The target is an ABM domain-containing protein from Chloroflexota, and the sequence used here may be only one domain of it. ABM domains are small folds in which helices pack against a β-sheet. Target sequence: MAIRLIVHLQALPGKQEEMVDAYRKRVKEVRSEPGCIDFRAFQDIENPDQIVLIEGWESQESLTVHGSVPKDPSATDPQSLRTAVGHERYEYE

The binder is a nanobody, a single antibody domain that reaches its target mainly through three loops, CDR1 to CDR3. Starting binder sequence: QVQLQESGGGLVQAGGSLRLSCAASGSVISIAEVTWYRQAPGKQREWVATMTSSGKINYASSVEGRFTLSRDNAKNTVYLQMNSLKPEDTAVYYCNLWVFYWLYWGQGTQVTVSS

The two are predicted to dock like this:
Amino acid sequence: MAIRLIVHLQALPGKQEEMVDAYRKRVKEVRSEPGCIDFRAFQDIENPDQIVLIEGWESQESLTVHGSVPKDPSATDPQSLRTAVGHERYEYE
Amino acid sequence: QVQLQESGGGLVQAGGSLRLSCAASGSVISIAEVTWYRQAPGKQREWVATMTSSGKINYASSVEGRFTLSRDNAKNTVYLQMNSLKPEDTAVYYCNLWVFYWLYWGQGTQVTVSS
Repeated sequence: MAIRLIVHLQALPGKQEEMVDAYRKRVKEVRSEPGCIDFRAFQDIENPDQIVLIEGWESQESLTVHGSVPKDPSATDPQSLRTAVGHERYEYE
Repeated sequence: QVQLQESGGGLVQAGGSLRLSCAASGSVISIAEVTWYRQAPGKQREWVATMTSSGKINYASSVEGRFTLSRDNAKNTVYLQMNSLKPEDTAVYYCNLWVFYWLYWGQGTQVTVSS
């Protein structure tokens, strides 16, 4: 059972550009992870402080492994740039 | 399966306070990302506040300074303290848990603020 995640993110004040730049790199890194079907980021046309991540994962196991990857201490903390304002999860074939 | 139970809603006068609770059936609050939303009749659901698993908290600008999100890991419960309530805060309030990429929703609790 594959998993669709949709994650709604809001940039913290003044962090829009830095958030977008960080996600340009992040999407490429995540796409190379085992079990990642797709990982894309979309900026809201009407509200450019918002991005939506649309993710596809082969299984819950692949997601669990993804969440267990050690944080890179040299990378900018995503929580310093944005907050999650919505989460969606669906199972599909 | 985690179950969520929201409570603490009700009718209150403008300027008053309420504390909403979101109690989880499993010991998951300490590792969850907790989000509160509200939805007024005929309106889109609005994000209110998020607490990350590490305890960092962010608020929507419409409630910042008036609402305070906190958690009690021993009681496996999250609280939304709502002060200086306004009629525009009238809505059904939902809590949501995001735990290891699993999503759990509460059923909602009604908050009505009279002018």

Residues are numbered sequentially along each chain, not by an antibody scheme. The site centers on a target strand running from Arg82 to Glu91, flanked by Leu5 on another strand, by helix residues Gln60, Leu63, His66 and Gly67, and by Gln79 and Ser80 on a further helix. It mixes exposed strand backbone, a greasy patch and polar or charged side chains.

In the starting design, CDR3 covers the patch with Trp98, Tyr101 and Trp102, CDR2 reaches Gln79 and the strand, and Glu33 in CDR1 meets His87. Every structure and every effect described here is computed, the effects coming from a structure prediction model's interface score, and none has been measured.

The first design carries three mutations: Glu33 to Asp, Thr52 to Asn and Asn96 to Arg. In the starting binder, Glu33 hydrogen-bonds to target His87, Thr52 rests against Gln79, and Asn96 only grazes His87. Computed binding goes down sharply, so the start remains the current lead. The model finds no clear placement for the binder, leaving no new contacts to read. Asp is shorter than Glu and may not reach His87 as well, though the three effects can't be separated.

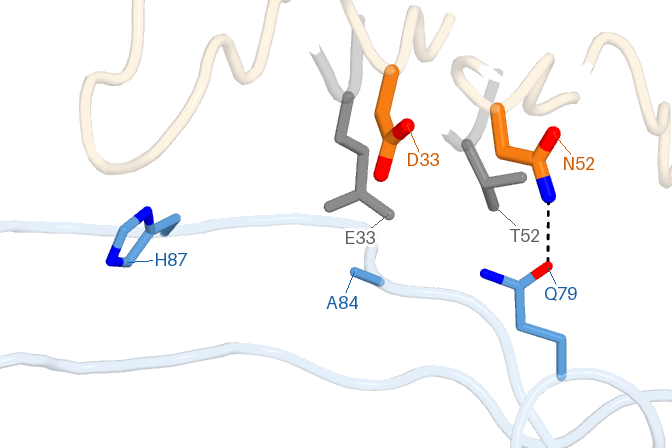
Glu33 to Asp and Thr52 to Asn, with old side chains in gray, new ones in orange and target residues Gln79, Ala84 and His87 in blue. Throughout, dashed lines are the polar contacts of just the one model drawn; only those that persist from model to model count as bonds in the text.

The next design pairs Thr52 to Ser with Leu103 to Ile. Leu103, in CDR3, lies against target His87 and Glu88. The pair is expected to reduce affinity by a large margin, and the lead stands. Again the binder has no well-defined position. Both swaps are chemically mild, and the contacts don't explain so big a drop.

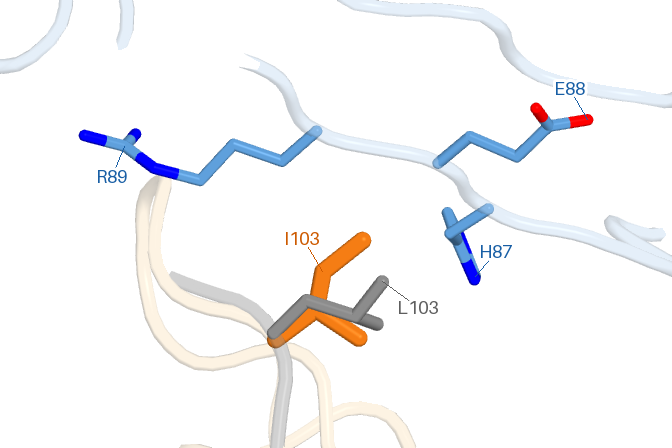
Leu103 to Ile, laid onto the earlier pose near target His87, Glu88 and Arg89.

Now Thr35 becomes Ser and Thr50 becomes Tyr. Thr35 makes only slight contact with His87, while the side chain of Thr50 hydrogen-bonds to the backbone of target Ala84. This design ranks far lower in the predictions and is dropped. No reliable pose emerges. Tyr is much larger than Thr, so crowding against the strand is a plausible cause.

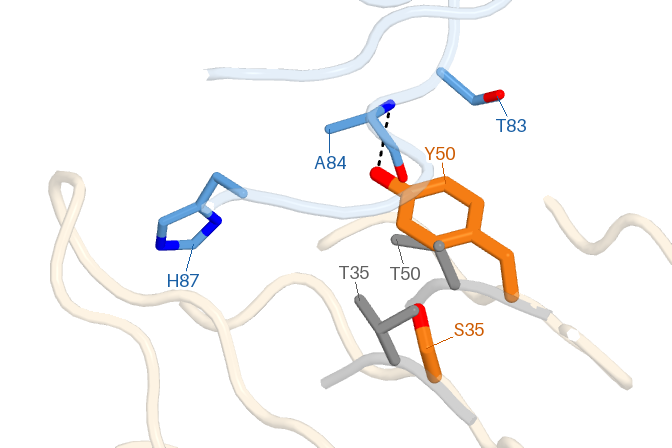
Thr50 to Tyr and Thr35 to Ser beside target Thr83, Ala84 and His87.

Thr52 to Ser returns, this time with Trp102 to Tyr. Trp102 sits over target Gln60 and Arg89. The design ranks higher in the predictions and becomes the current lead. Tyr102 keeps both contacts and adds a hydrogen bond to Gln60, while Ser52 just grazes Gln79. Asn58 loses its hydrogen bond to Thr83, and Leu103 its contact with Glu88. Tyr's hydroxyl, which suits a polar neighbor, may explain the gain, but Ser52 could contribute too.

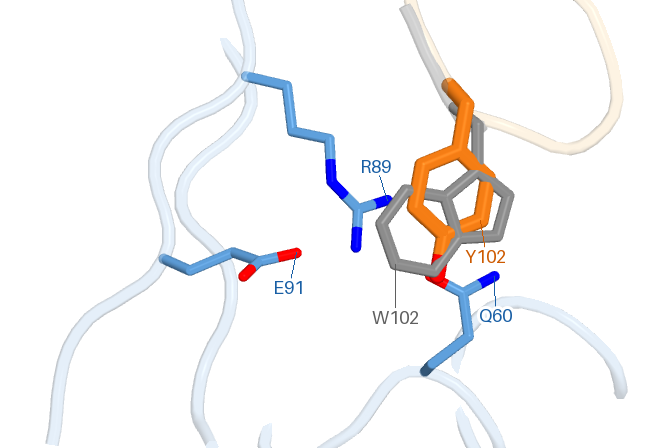
Trp102 to Tyr at target Gln60, Arg89 and Glu91.

Three neighbors in CDR3 change next: Phe100 to Trp, Tyr101 to Gly and Tyr102 to Phe. The backbone of Phe100 hydrogen-bonds to Gln60; Tyr101 covers Leu63, His66 and Gly67 and bonds through its own backbone to Arg89. Predicted affinity falls steeply, and the lead is unchanged. Trp100 gains contact with Thr64 and Gly67, and both backbone bonds survive, but the binder shifts on the target. Gly101 has no side chain to cover the greasy patch, a likely weakness.

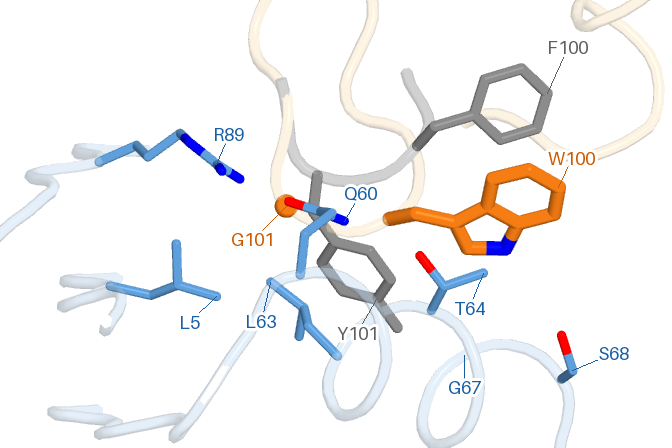
Tyr101 to Gly and Phe100 to Trp around target Leu5, Gln60, Leu63, Thr64 and Gly67.

Lys56 to Arg and Tyr101 to Arg come together. Lys56 lies along Gln79, and Tyr101 holds the patch just described. The design is expected to reduce affinity greatly, so it is set aside. Arg101 touches Leu5 and Leu63 and forms a salt bridge with target Glu55, but the pose shifts and Glu33 trades its hydrogen bond to His87 for a salt bridge with Arg82. A charged side chain probably suits this greasy patch less well than an aromatic ring.

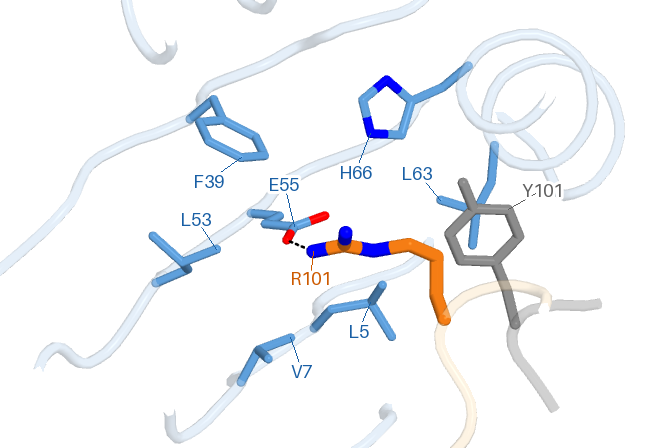
Tyr101 to Arg near target Leu5, Phe39, Glu55, Leu63 and His66.

Here Ala32 becomes Gly and Tyr102 becomes Glu. Ala32 has no steady contact with the target; Tyr102 covers Gln60 and Arg89 and hydrogen-bonds to Gln60. Computed binding drops a long way, and the lead holds. The model can't place this binder clearly. Glu could in principle attract Arg89, but it lacks Tyr's aromatic surface, which may matter more.

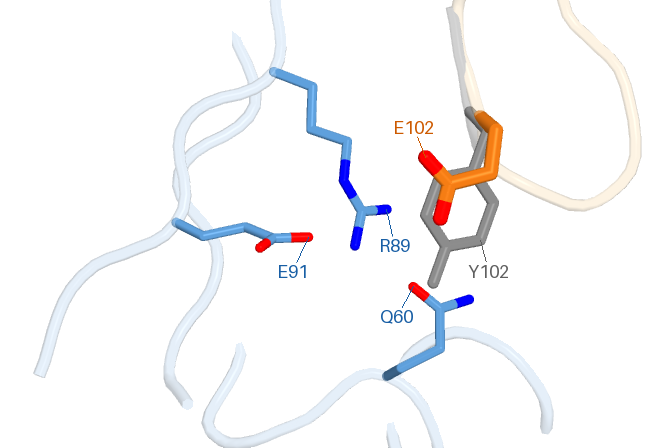
Tyr102 to Glu, laid onto the earlier pose at target Gln60, Arg89 and Glu91.

Ala32 to Gly appears again, now with Ser52 to Thr. Ser52 only grazes Gln79. The design ranks much lower in the predictions and goes no further. Thr52 does rest against Gln79, but the binder shifts, and Glu33 and Tyr37 lose their hydrogen bonds to His87 and to the backbone of Val85. Gly is more flexible than Ala, which may loosen CDR1, though the contacts don't settle the matter.

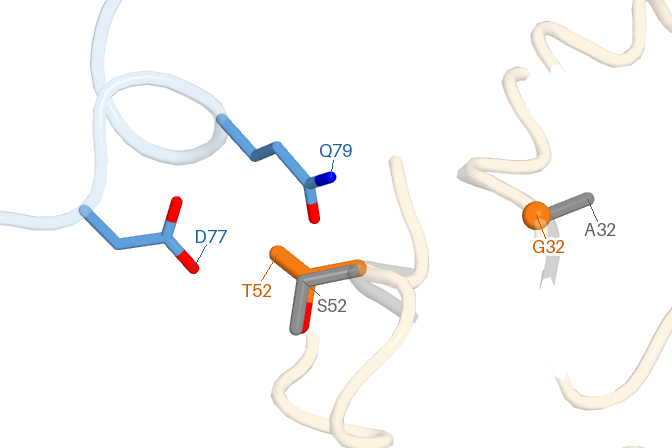
Ser52 to Thr and Ala32 to Gly near target Asp77 and Gln79, with the old binder laid onto the new pose.

Another triple follows: Ser52 to Gly, Tyr102 to Phe and Leu103 to Glu. In the lead, Leu103 rests on His87. Predicted affinity is much reduced, and nothing is carried forward. No dependable pose results. Glu103 would bring negative charge close to target Glu88, so repulsion is one possible reason.

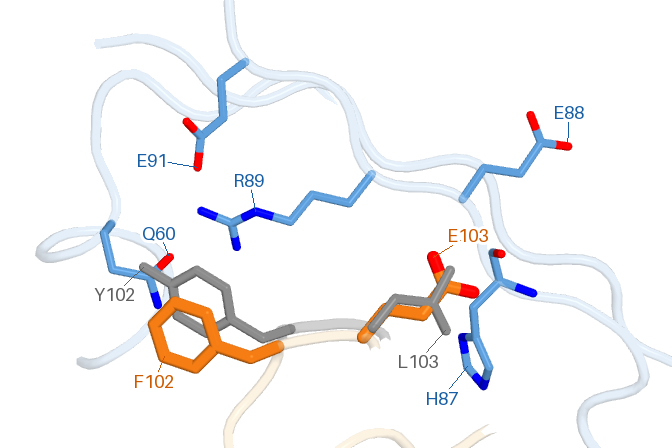
Tyr102 to Phe and Leu103 to Glu, laid onto the earlier pose by target Gln60, His87, Glu88 and Arg89.

This design combines Thr50 to Ile with Tyr101 to Val. Thr50 bonds to the backbone of Ala84, and Tyr101 fills the Leu63, His66 and Gly67 patch. A large loss of affinity is predicted, leaving the lead in place. The binder's position is unresolved. Ile's side chain can't hydrogen-bond and Val is far smaller than Tyr, so each could cost something.

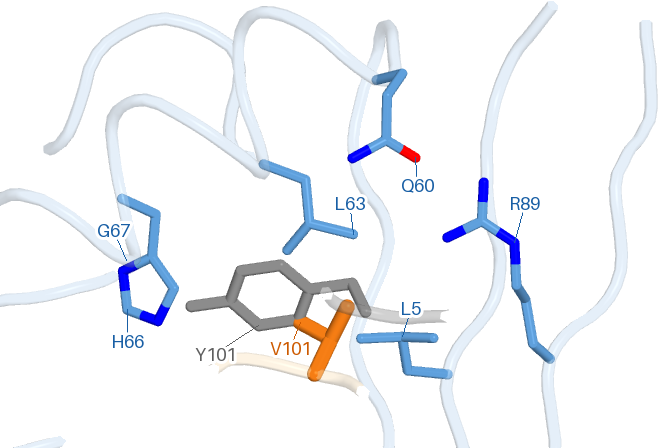
Tyr101 to Val at target Leu5, Gln60, Leu63, His66, Gly67 and Arg89.

Ser52 to Thr is now joined by Tyr101 to Lys. The design ranks lower in the predictions, a plain loss rather than a collapse, and the lead stays. Thr52 rests on Gln79, while Lys101 touches Leu5 and forms a salt bridge with Glu55. The binder shifts, and Tyr37 lets go of Val85. As with Arg101, the new charge pairing doesn't seem to repay the lost aromatic cover.

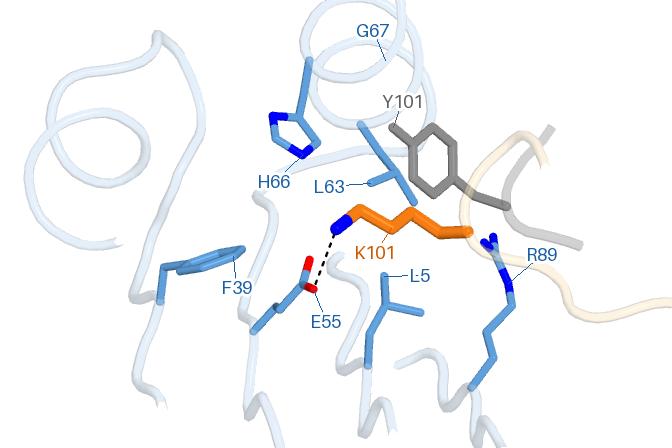
Tyr101 to Lys near target Leu5, Phe39, Glu55, Leu63 and His66.

Two greasy CDR3 residues turn polar: Phe100 to Asp and Leu103 to Asn. Phe100 contributes a backbone hydrogen bond to Gln60, and Leu103 leans on His87. Computed binding goes up, and this design is the new lead. Asp100 keeps the backbone bond, and Asn103's side chain hydrogen-bonds to the backbone of His87. Some contacts vanish, including Tyr102's hydrogen bond to Gln60. Asn's ability to pair with exposed strand backbone may help, but the share due to Asp100 is unknown.

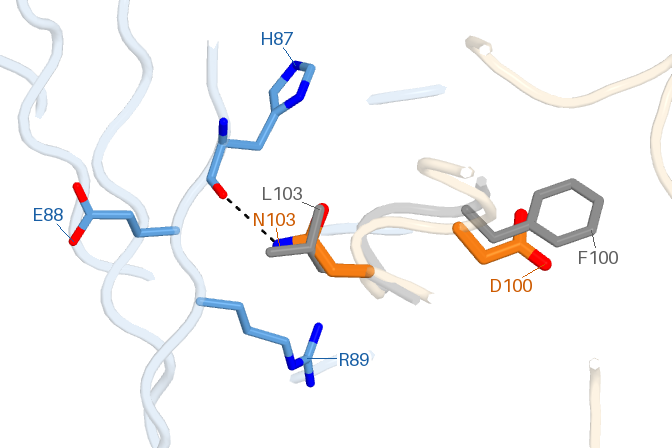
Leu103 to Asn and Phe100 to Asp beside target His87, Glu88 and Arg89.

CDR2 takes three mutations: Ser52 to Asn, Ser53 to Leu and Asn58 to Gly. Neither serine has a steady contact, while Asn58 rests on Thr83. The design is expected to enhance affinity and replaces the lead. Asn52 hydrogen-bonds to Gln79's side chain and to the backbone of Gln79 and Arg82; Leu53 adds a backbone bond to Gln79, and Glu33 now reaches Gln79 as well. Gly58 touches little, and Asp100 loses its bond to Gln60. Asn52's polar side chain fits this polar corner, a probable but unisolated source of the gain.

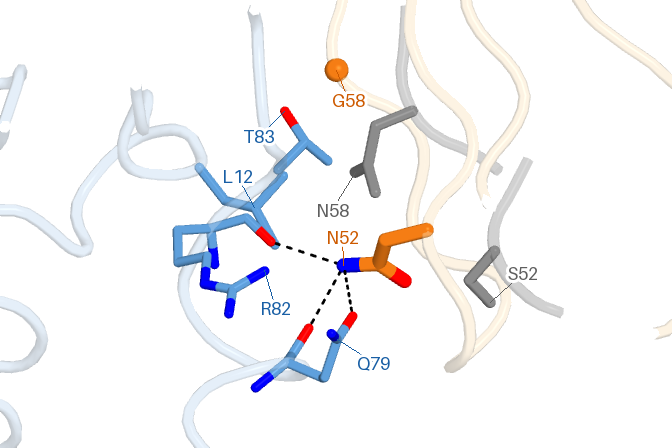
Ser52 to Asn and Asn58 to Gly around target Leu12, Gln79, Arg82 and Thr83.

Next come Asn52 to Arg, Ser54 to Phe and Tyr101 to Phe. Asn52 holds the bonds just described, Ser54 rests on Gln79, and Tyr101 now covers Leu5, Leu63 and Gly67. Predicted binding weakens drastically, so the lead is kept. The model gives no settled pose. Arg52 would place positive charge near target Arg82, a plausible source of repulsion.

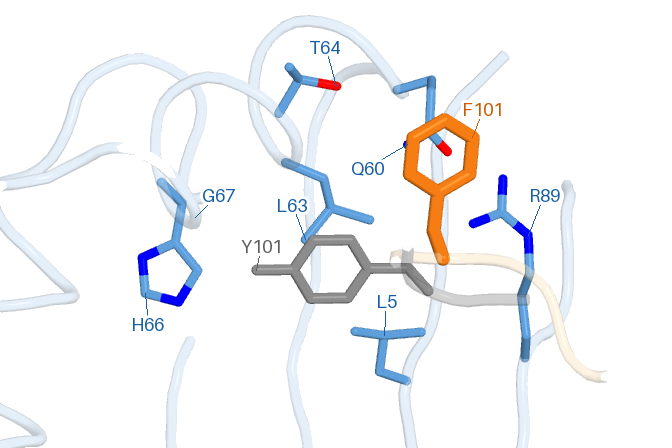
Tyr101 to Phe, laid onto the earlier pose over target Leu5, Leu63, His66, Gly67 and Arg89.

Trp98 to His and Tyr102 to Gln alter two CDR3 aromatics. Trp98 rests on Leu5 and His87 and hydrogen-bonds to His87; Tyr102 covers Gln60 and Arg89 and now bonds to Arg89. The pair ranks far lower in the predictions and is discarded. Its placement is unclear. Both mutations give up aromatic surface, which probably hurts.

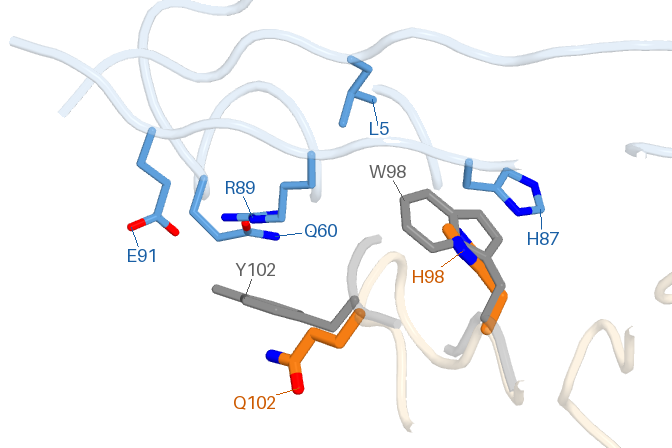
Tyr102 to Gln and Trp98 to His, laid onto the earlier pose at target Leu5, Gln60, His87 and Arg89.

In CDR1, Glu33 becomes Ser and Thr35 becomes Leu. Glu33 hydrogen-bonds to both Gln79 and His87, while Thr35 only brushes Ala84. The expected loss of affinity is large, and the lead survives. No trustworthy pose is found. Ser is shorter and uncharged, so it may fail to replace Glu33's two bonds.

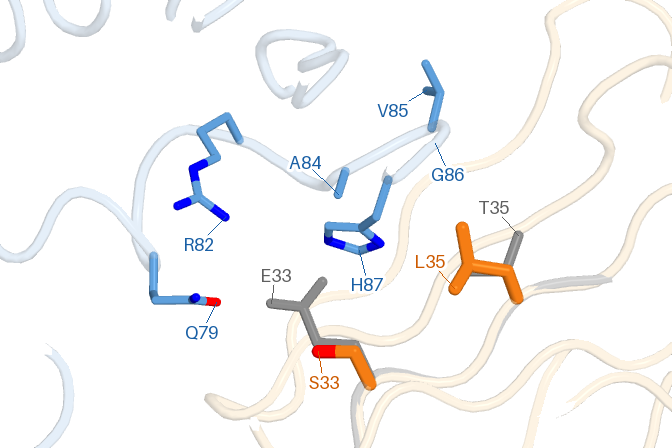
Glu33 to Ser and Thr35 to Leu, laid onto the earlier pose near target Gln79, Ala84, Val85 and His87.

Ser54 to His, Trp98 to Tyr and Asn103 to Leu are tried together. Asn103 holds the backbone of His87. Computed binding goes down, clearly but not catastrophically, and the lead remains. His54 gains contacts with Asp77 and Ser80 plus a backbone bond to Gln79. Against that, Tyr98 loses Leu5, Leu103 merely rests on His87, and Glu33 and Asn52 lose their side-chain bonds to Gln79. The lost polar pairings may outweigh the new contacts.

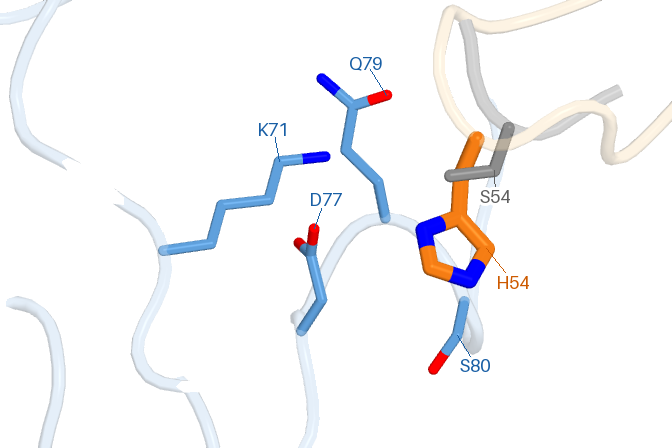
Ser54 to His near target Lys71, Asp77, Gln79 and Ser80.

This design joins Asn52 to His with Trp98 to Ser. It ranks far below the lead in the predictions and isn't adopted. The binder can't be placed with confidence. Ser98 is too small to replace Trp's broad cover of Leu5 and His87, a likely part of the problem.

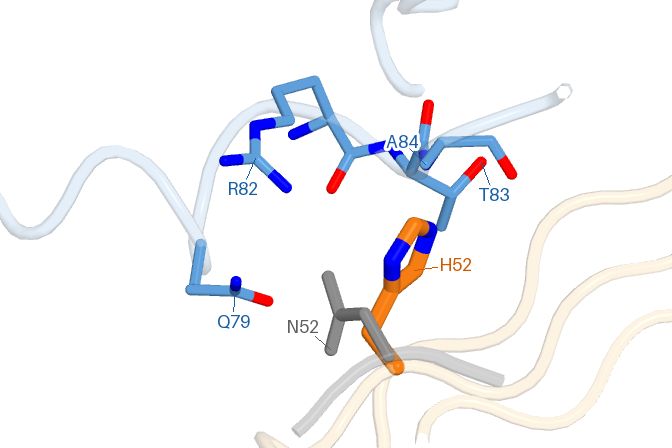
Asn52 to His, laid onto the earlier pose by target Gln79, Arg82, Thr83 and Ala84.

Thr50 to Lys, Tyr101 to Phe and Tyr102 to Trp form another triple. Thr50 rests on Thr83 and Ala84 and bonds to Ala84's backbone. Predicted affinity falls heavily, and the lead is not displaced. No firm pose appears. Lys50 puts a long, charged chain where a compact one fits, which may be disruptive; Phe101 also lacks Tyr's hydroxyl.

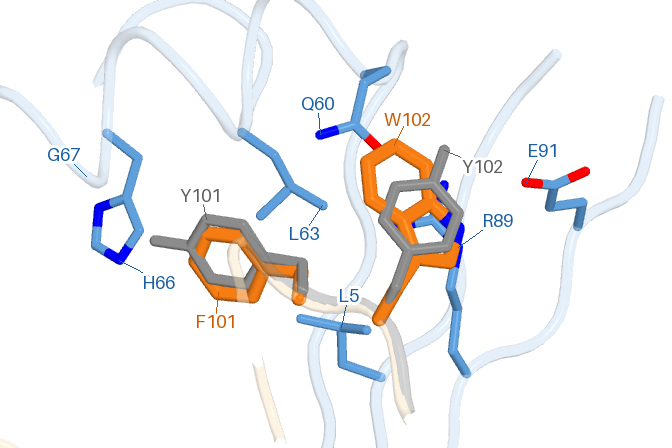
Tyr101 to Phe and Tyr102 to Trp, laid onto the earlier pose at target Leu5, Gln60, Leu63, Gly67 and Arg89.

The best design is therefore the one that gained Asn52, Leu53 and Gly58 on top of Tyr102, Asp100 and Asn103. It is predicted to bind far better than the start. Final binder sequence: QVQLQESGGGLVQAGGSLRLSCAASGSVISIAEVTWYRQAPGKQREWVATMNLSGKIGYASSVEGRFTLSRDNAKNTVYLQMNSLKPEDTAVYYCNLWVDYYNYWGQGTQVTVSS

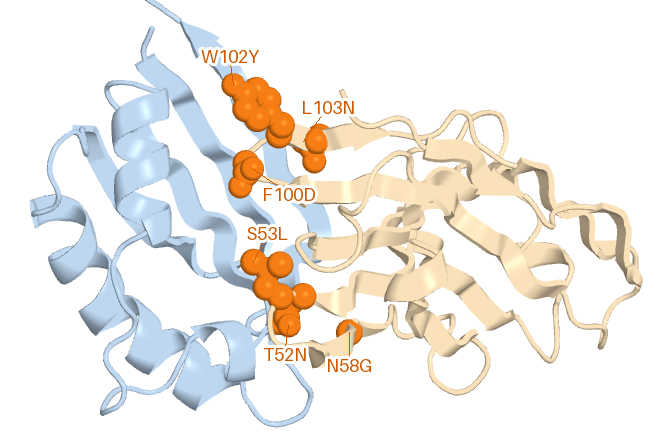
The whole final complex, with the target in pale blue, the binder in pale orange and the side chains that differ from the start as orange spheres.

What the predictions favor is an aromatic CDR3 over the patch, with polar side chains along the strand and at Gln79. Binder position 101 wants Tyr: Gly, Val, Arg, Lys and Phe all appear only in losing designs, even where Arg or Lys pairs with Glu55. Position 98 favors Trp over His, Ser or Tyr, and position 102 favors Tyr, which can cover Gln60 and Arg89 while hydrogen-bonding. At 103, Asn can hold the backbone of His87; Ile and Glu accompany large losses.

In CDR2, a compact Thr50 suits the strand beside Ala84, with Tyr, Ile and Lys best avoided. Asn52 serves Gln79 and Arg82 well in the final design, yet Asn also appeared in the failed first one, so its value may depend on its surroundings. Arg, His and Gly at 52 fared badly. In CDR1, Glu33 is worth keeping, since neither Asp nor Ser came with a gain.

Nearly all of these mutations were tested in groups, so these are leanings rather than proofs. The safest reading is to keep the aromatic cover, match the polar strand and Gln79 with polar side chains of the right size, and distrust a new salt bridge that comes with a shifted pose.